# A nanobody against a Rahnella helix-turn-helix protein

The target is a helix-turn-helix domain-containing protein from Rahnella, possibly a single domain of it: MFAKDYLIIDPSGGGFHRCYEFLRENLNILDPERILIVSSAVDMLMLELLLKKEFKFLKKKSDLVDVERSVEQFIQLQGSAINKEEFNYNITKMEEKVLVMMMSGLSVTSISNILKLSVKTISVHKCNSLRKIGVDASSSSALFFLHKHAVGNRIVR

The starting binder is a 120-residue nanobody: QLQLVESGGGLVQAGGSMRLSCAASGTIIFYRLGWHRQAPGKQRELVARISRVGTSYDDSVKGRFTISRDNTKNTVYLQMNSLKVEDTAVYYCAAKDPFYYPGEGPKTYWGQGTQVTVSS

The site spans a target helix bearing A41, M44, L45 and L49, a loop around E54, a strand from F57 to K59, and a loop from I82 to Y89. The nanobody's CDR1 meets the helix, CDR2 lies between the two loops, and CDR3 pairs with the strand.

All structures and outcomes here are computed predictions, untested by experiment. Numbering is sequential along each chain, not by an antibody scheme. Each mutant is made from the working design, the best so far, and compared with it. Residues belong to the binder unless assigned to the target.

## CDR2 and the neighbouring CDR3

The first mutant combines R52L and G54S. R52 hydrogen-bonds through its backbone to target Y89, while G54 only grazes the target's E85–F87 stretch. The predicted binding outlook is likely positive. L52 keeps the backbone bond and rests against target L45 and L49, and S54 hydrogen-bonds to target E54. Leucine plausibly suits the nonpolar helix face and the hydroxyl suits the acid, though their contributions cannot be separated. Both enter the working design.

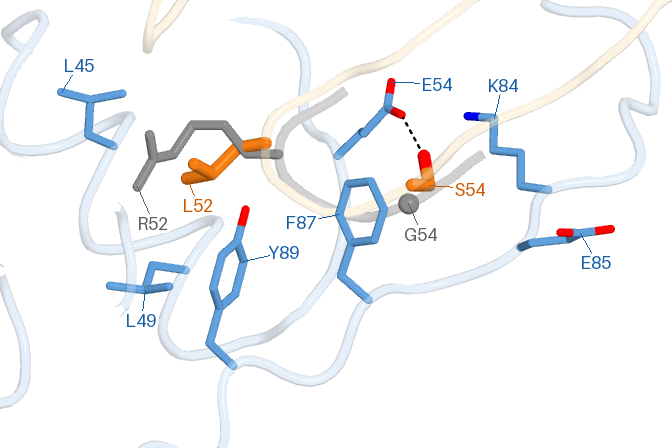
R52L and G54S beside target L45, L49, E54 and Y89, with old side chains gray, new ones orange and target residues blue. In every panel, a dashed line is a polar contact in that particular model; the text follows the consensus of the predictions, so the two can differ.

Next come V53L, S54Y, F99S and E104D. V53 touches target K52 and K53, S54 bonds to target E54, F99 spans the helix and strand, and E104 brushes target Q73. This variant is predicted to bind on par with the working design, which stands. L53 and Y54 spread over more of the target, while S99 keeps only target F57 and K59, and R49 loses its salt bridge. Gains and losses may cancel.

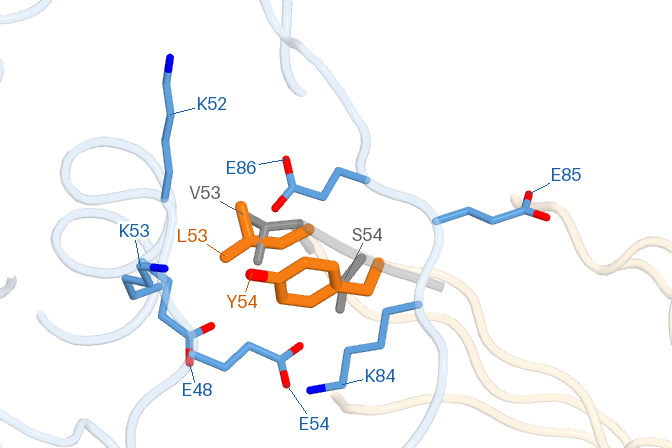
V53L and S54Y near target K52, K53, E54 and K84.

R49K, T55A, P98G and Y100W alter, respectively, a salt bridge to target E54 and contacts with target F87, M44 and the strand. With these, the modelled binder appears to bind just as tightly, and none is kept. K49 loses the bridge, G98 makes little contact, and W100 reaches target S70 and L77. A55 retains the bond to target E85, presumably because it needs only backbone atoms.

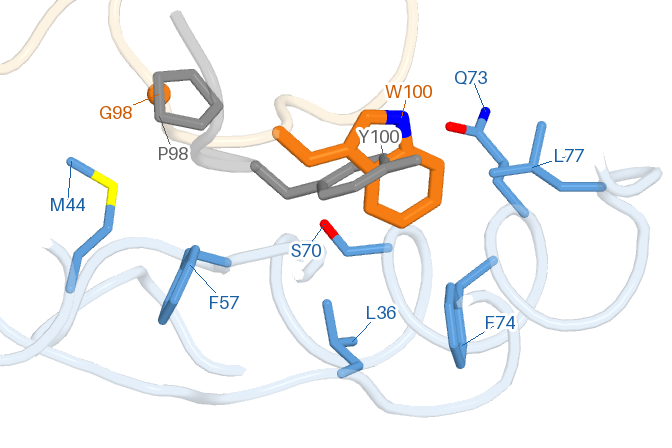
Y100W and P98G near target M44, F57, F74 and L77.

T27N, L52I and S54I change an unengaged threonine, the leucine on the helix and the serine bonded to target E54. The computed outlook for binding is likely negative. N27 bonds to target S141, but I52 loses target L49, and I54 touches target E54 without a hydrogen bond. Branching close to the backbone may fit these CDR2 positions poorly.

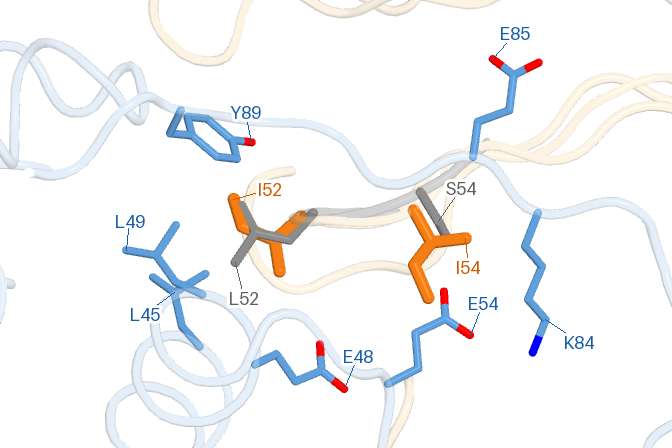
L52I and S54I near target L45, L49, E54 and K84.

Y31N, L52N, S54G and E104N revisit the same helix contact and hydrogen bond, along with two residues that make little or no contact. The variant is expected to bind more weakly than the working design. N52 loses target L45, and G54 has no hydroxyl to offer target E54. A polar amide is probably a poor partner for the helix's leucines.

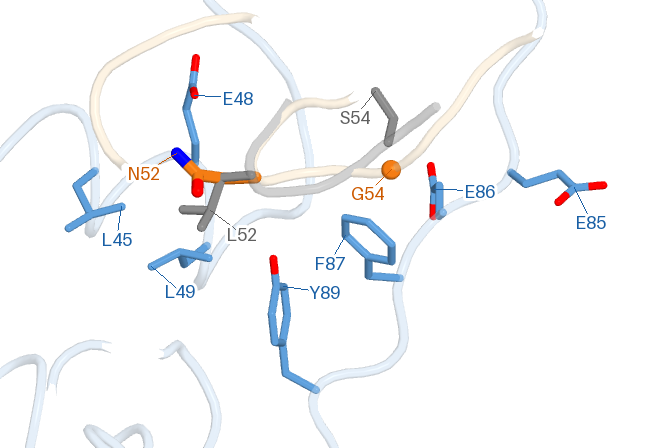
L52N and S54G near target L45, L49, F87 and Y89.

## CDR3 along the strand, CDR1 beside the helix

In the mutant S56T, F99L, P102V, the outgoing S56 touches target K84, F99 covers target S39–A41, M44 and F57–K59, and P102 meets target L58, K59, D66 and V67. With these replacements, the binder appears in the prediction to bind more tightly. L99 sits among target A41, M44, F57 and K59, T56 meets target I82, and V102 meets target L58, R69 and S70. Leucine touches less than phenylalanine did, so fit may matter more than reach, although no replacement is isolated. All three are carried forward.

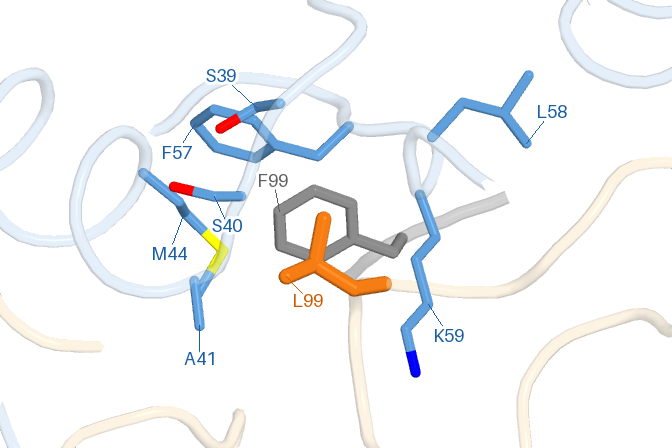
F99L among target A41, M44, F57 and K59.

T55I, T56S, L99Y and V102A replace those same three residues, plus T55, which lies against target F87. The predicted binding outlook is likely negative. I55 keeps its contacts, but A102 scarcely reaches the target, and Y99 gives up target M44 while hydrogen-bonding to target S39 and A41. The new bonds may not repay the lost nonpolar contact.

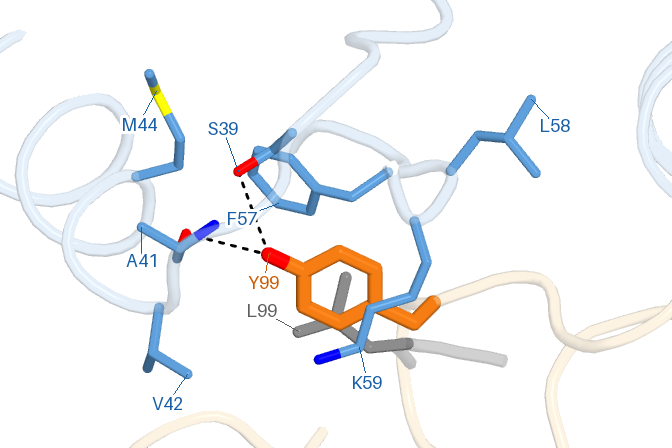
L99Y near target S39, A41, M44 and F57.

I29L and G105V change an isoleucine touching target L45 and I133 and a glycine with no lasting contact. This variant is predicted to match the working design in binding and is not adopted. L29 keeps target L45 but loses I133, and V105 stays unengaged, suggesting that the lost contact is dispensable.

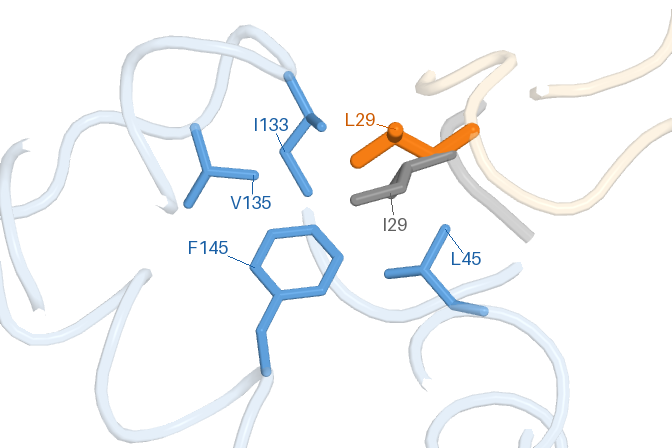
I29L near target L45, I133 and V135.

I50W, L99W and Y100F act on residues that touch, in turn, target F87, the surface around target M44 and F57, and the target's L58 and K59. With them, the modelled binder appears to bind less tightly. W50 stays on target F87 and F100 broadens its contacts, but W99 exchanges target A41 and M44 for neighbours including V42 and L45. S54 also loses its hydrogen bond. The bulky indoles may displace the loops.

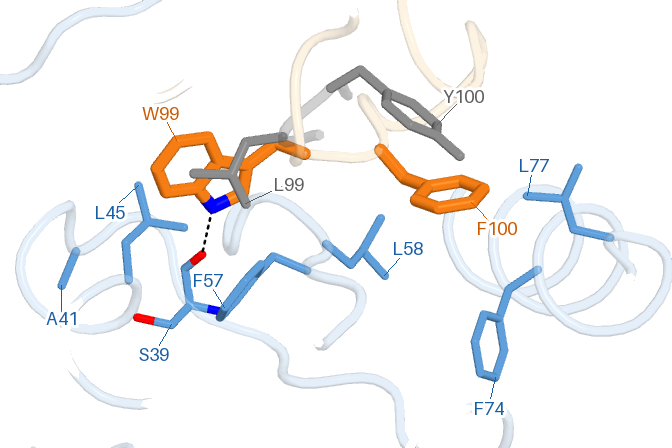
L99W and Y100F near target L45, F57, L58 and F74.

Another mutant joins I29L, S54G, T56S and L99F, whose original residues touch target I133, E54, I82 and M44, respectively. The computed outlook is strongly negative. F99 keeps leucine's partners, but L29, G54 and S56 all but let go, and framework N71 loses its bond to target I133. Several small losses probably add up.

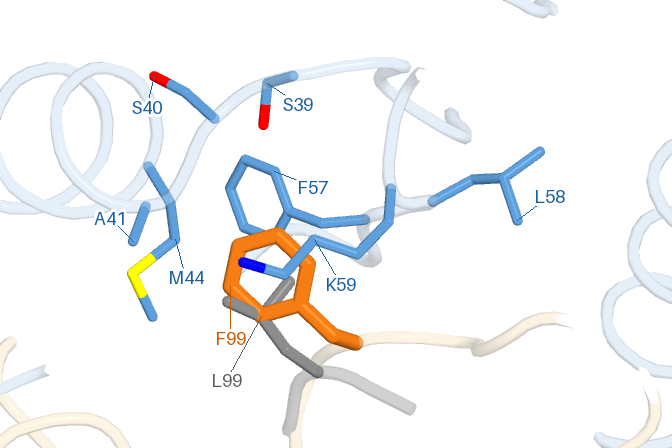
L99F near target S40, A41, M44 and F57.

R49Y, L99F and G105K replace the arginine bridged to target E54, the leucine between helix and strand, and an unengaged glycine. The variant is expected to show weaker binding than the working design. Y49 hydrogen-bonds to target E54, F99 widens its contacts, and K105 finds no steady partner. Trading an ion pair for a neutral bond could contribute, though the R49K mutant tolerates losing that pair, so the ring at 99 or the new lysine may matter too.

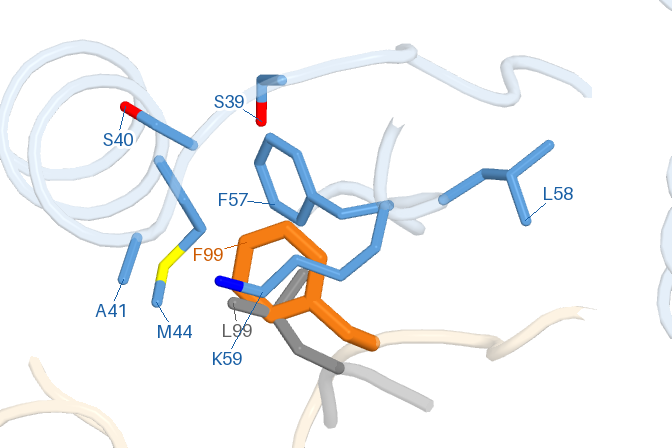
L99F near target S39, M44, L58 and K59.

## CDR1 and CDR2 between the helix and the loops

R32K, V53I, L99Y and Y101F come together. R32 forms salt bridges with target E48 and E54 and bonds to the backbone of target F55. V53 lies along target K52–E54, while L99 and Y101 both touch target K59. With these replacements, the binder is predicted to hold the target less tightly. I53 preserves valine's contacts, but K32 keeps only target E48, Y99 again loses target M44, and F101 makes little contact. Lysine's single amino group probably cannot reproduce arginine's network.

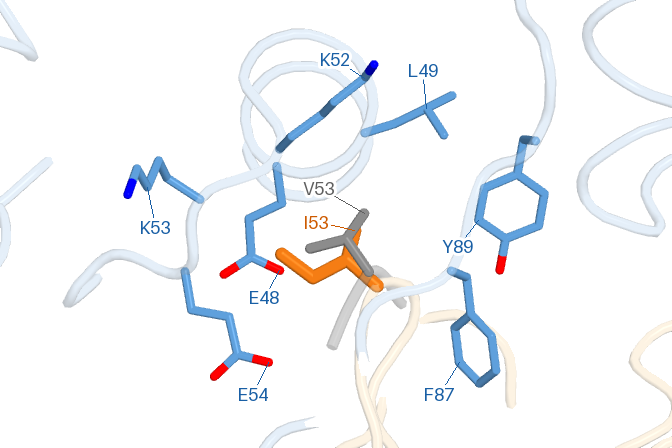
V53I beside target K52, K53, E54 and F87.

F30H, L52I and V53W change two residues resting on the helix around target L45 and the valine beside target K53. The predicted binding outlook is strongly negative. No reliable bound arrangement emerges, so new contacts cannot be read. A more polar ring at 30 and added bulk at 53 are possible causes.

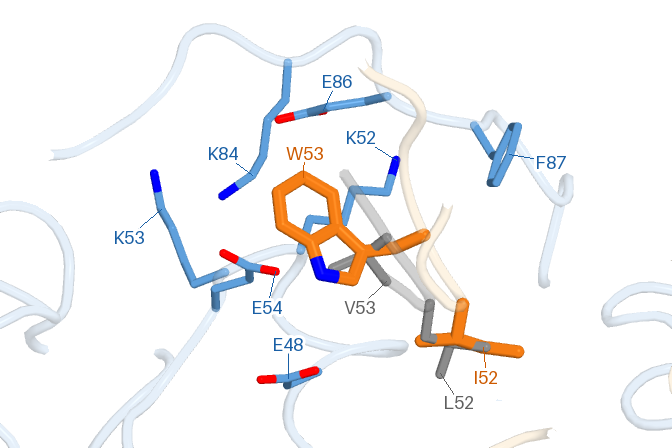
V53W and L52I with target E48, K53, E54 and F87.

In I29L, F30V, S54M and L99V, the old I29 and F30 share target L45, F30 and L99 share target A41 and M44, and S54 bonds to target E54. The variant is expected to bind far more weakly than the working design. Neither valine reaches target A41, V99 also loses target F57, and M54 lies against charged residues without a hydrogen bond. Valine may be too short to cover this nonpolar surface.

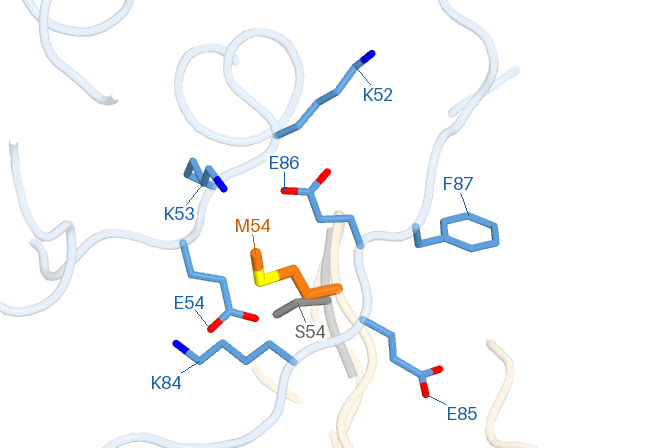
S54M near target E54, K84, E85 and E86.

I29W and T55H replace residues lying against target L45 and I133 and against target F87, respectively. With this pair, the modelled binder appears to bind much less tightly. W29 meets target L45 and V135, and H55 keeps its backbone bond, but L52 loses its side-on contact with target Y89 and L99 leaves target M44. The larger rings may shift the binder, though the contacts hardly explain so large an effect.

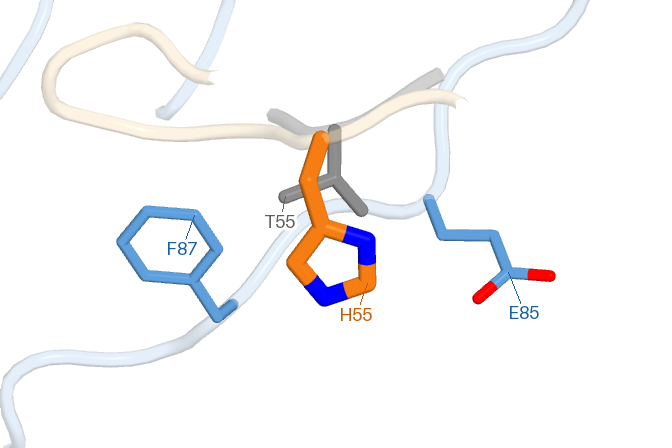
T55H beside target E85 and F87.

## The helix face and its surroundings

I29L, L52R and L99F all alter residues on the helix, where I29 touches target L45, L52 target L45 and L49, and L99 target A41 and M44. The computed outlook is strongly negative. The binder cannot be placed with confidence, so any explanation is tentative, but returning a charge to the helix's leucines is a plausible cost.

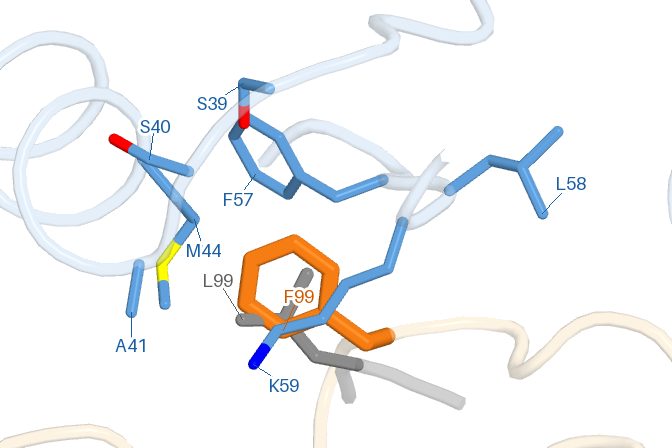
L99F with target A41, M44, F57 and K59.

I29L, K96L, G105V and K107E change the isoleucine on target L45 and I133 and three CDR3 residues without lasting contacts. This variant is predicted to bind more strongly than the working design, and all four replacements are kept. L29 only skims the target and the others remain unengaged, so contacts do not explain the gain. Since I29L with G105V is neutral on the same background, the lysine replacements are implicated, perhaps through loop shape or reduced positive charge.

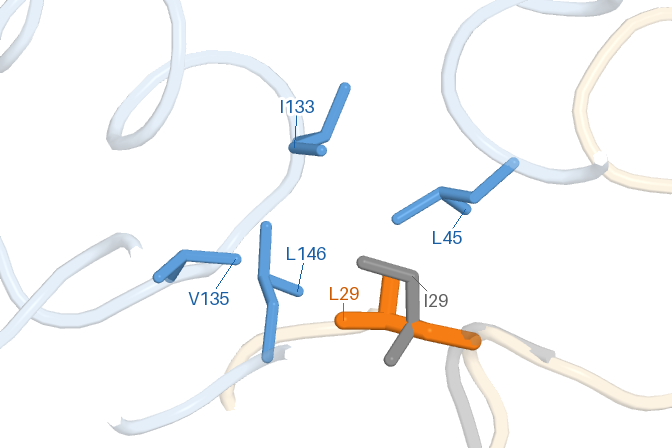
I29L near target L45, I133, V135 and L146.

R49P, S51N, L52Y and Y101Q replace two partners of target E54, the leucine on target L45 and L49, and a tyrosine now without steady contact. With these, the binder appears in the prediction to bind far less tightly. No dependable complex is obtained. Proline may distort the base of CDR2 while removing a salt bridge, and tyrosine may crowd the helix.

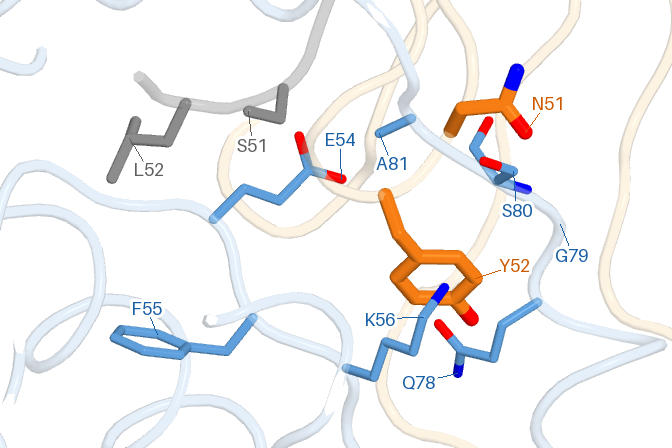
L52Y and S51N, laid onto the working design's pose, with target E54, F55, K56 and Q78.

## What the target wants

The best design overall carries I29L, R52L, G54S, S56T, K96L, F99L, P102V, G105V and K107E. Its interface is confidently modelled, and its predicted binding is far better than that of the start.

Its sequence is: QLQLVESGGGLVQAGGSMRLSCAASGTILFYRLGWHRQAPGKQRELVARISLVSTTYDDSVKGRFTISRDNTKNTVYLQMNSLKVEDTAVYYCAALDPLYYVGEVPETYWGQGTQVTVSS

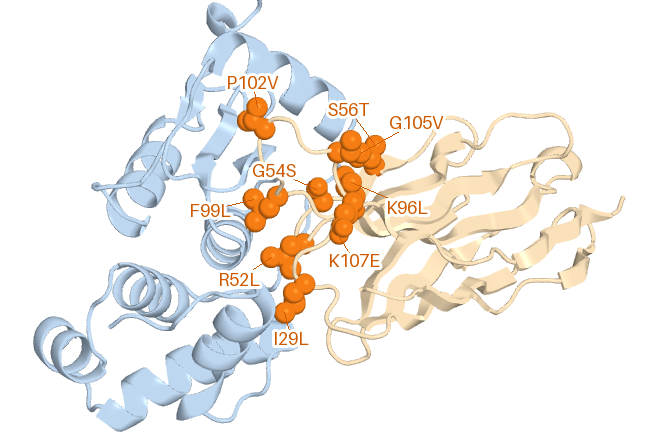
The whole final complex, with the target pale blue, the binder pale orange and side chains that differ from the start as orange spheres.

The predictions favor nonpolar cover for the target helix: F30 over target A41 and L45, leucine at 52 against target L45 and L49, and leucine at 99 between target M44 and F57. Around target E54 they favor polar partners, with arginines at 32 and 49 and small hydroxyls at 51 and 54. V53 and T55 pair through their backbones with target F87 and E85. Replacing the CDR3 lysines at 96 and 107 also seems helpful, without direct contact.

Because replacements come in groups, the cautions are provisional. The predictions disfavor mutants with charged, polar, aromatic or β-branched residues at 52, an aromatic ring or valine in place of L99, lysine at 32, or large rings at 29, 50, 53 and 55. Across this site, they favor a side chain that fits over one that merely touches more.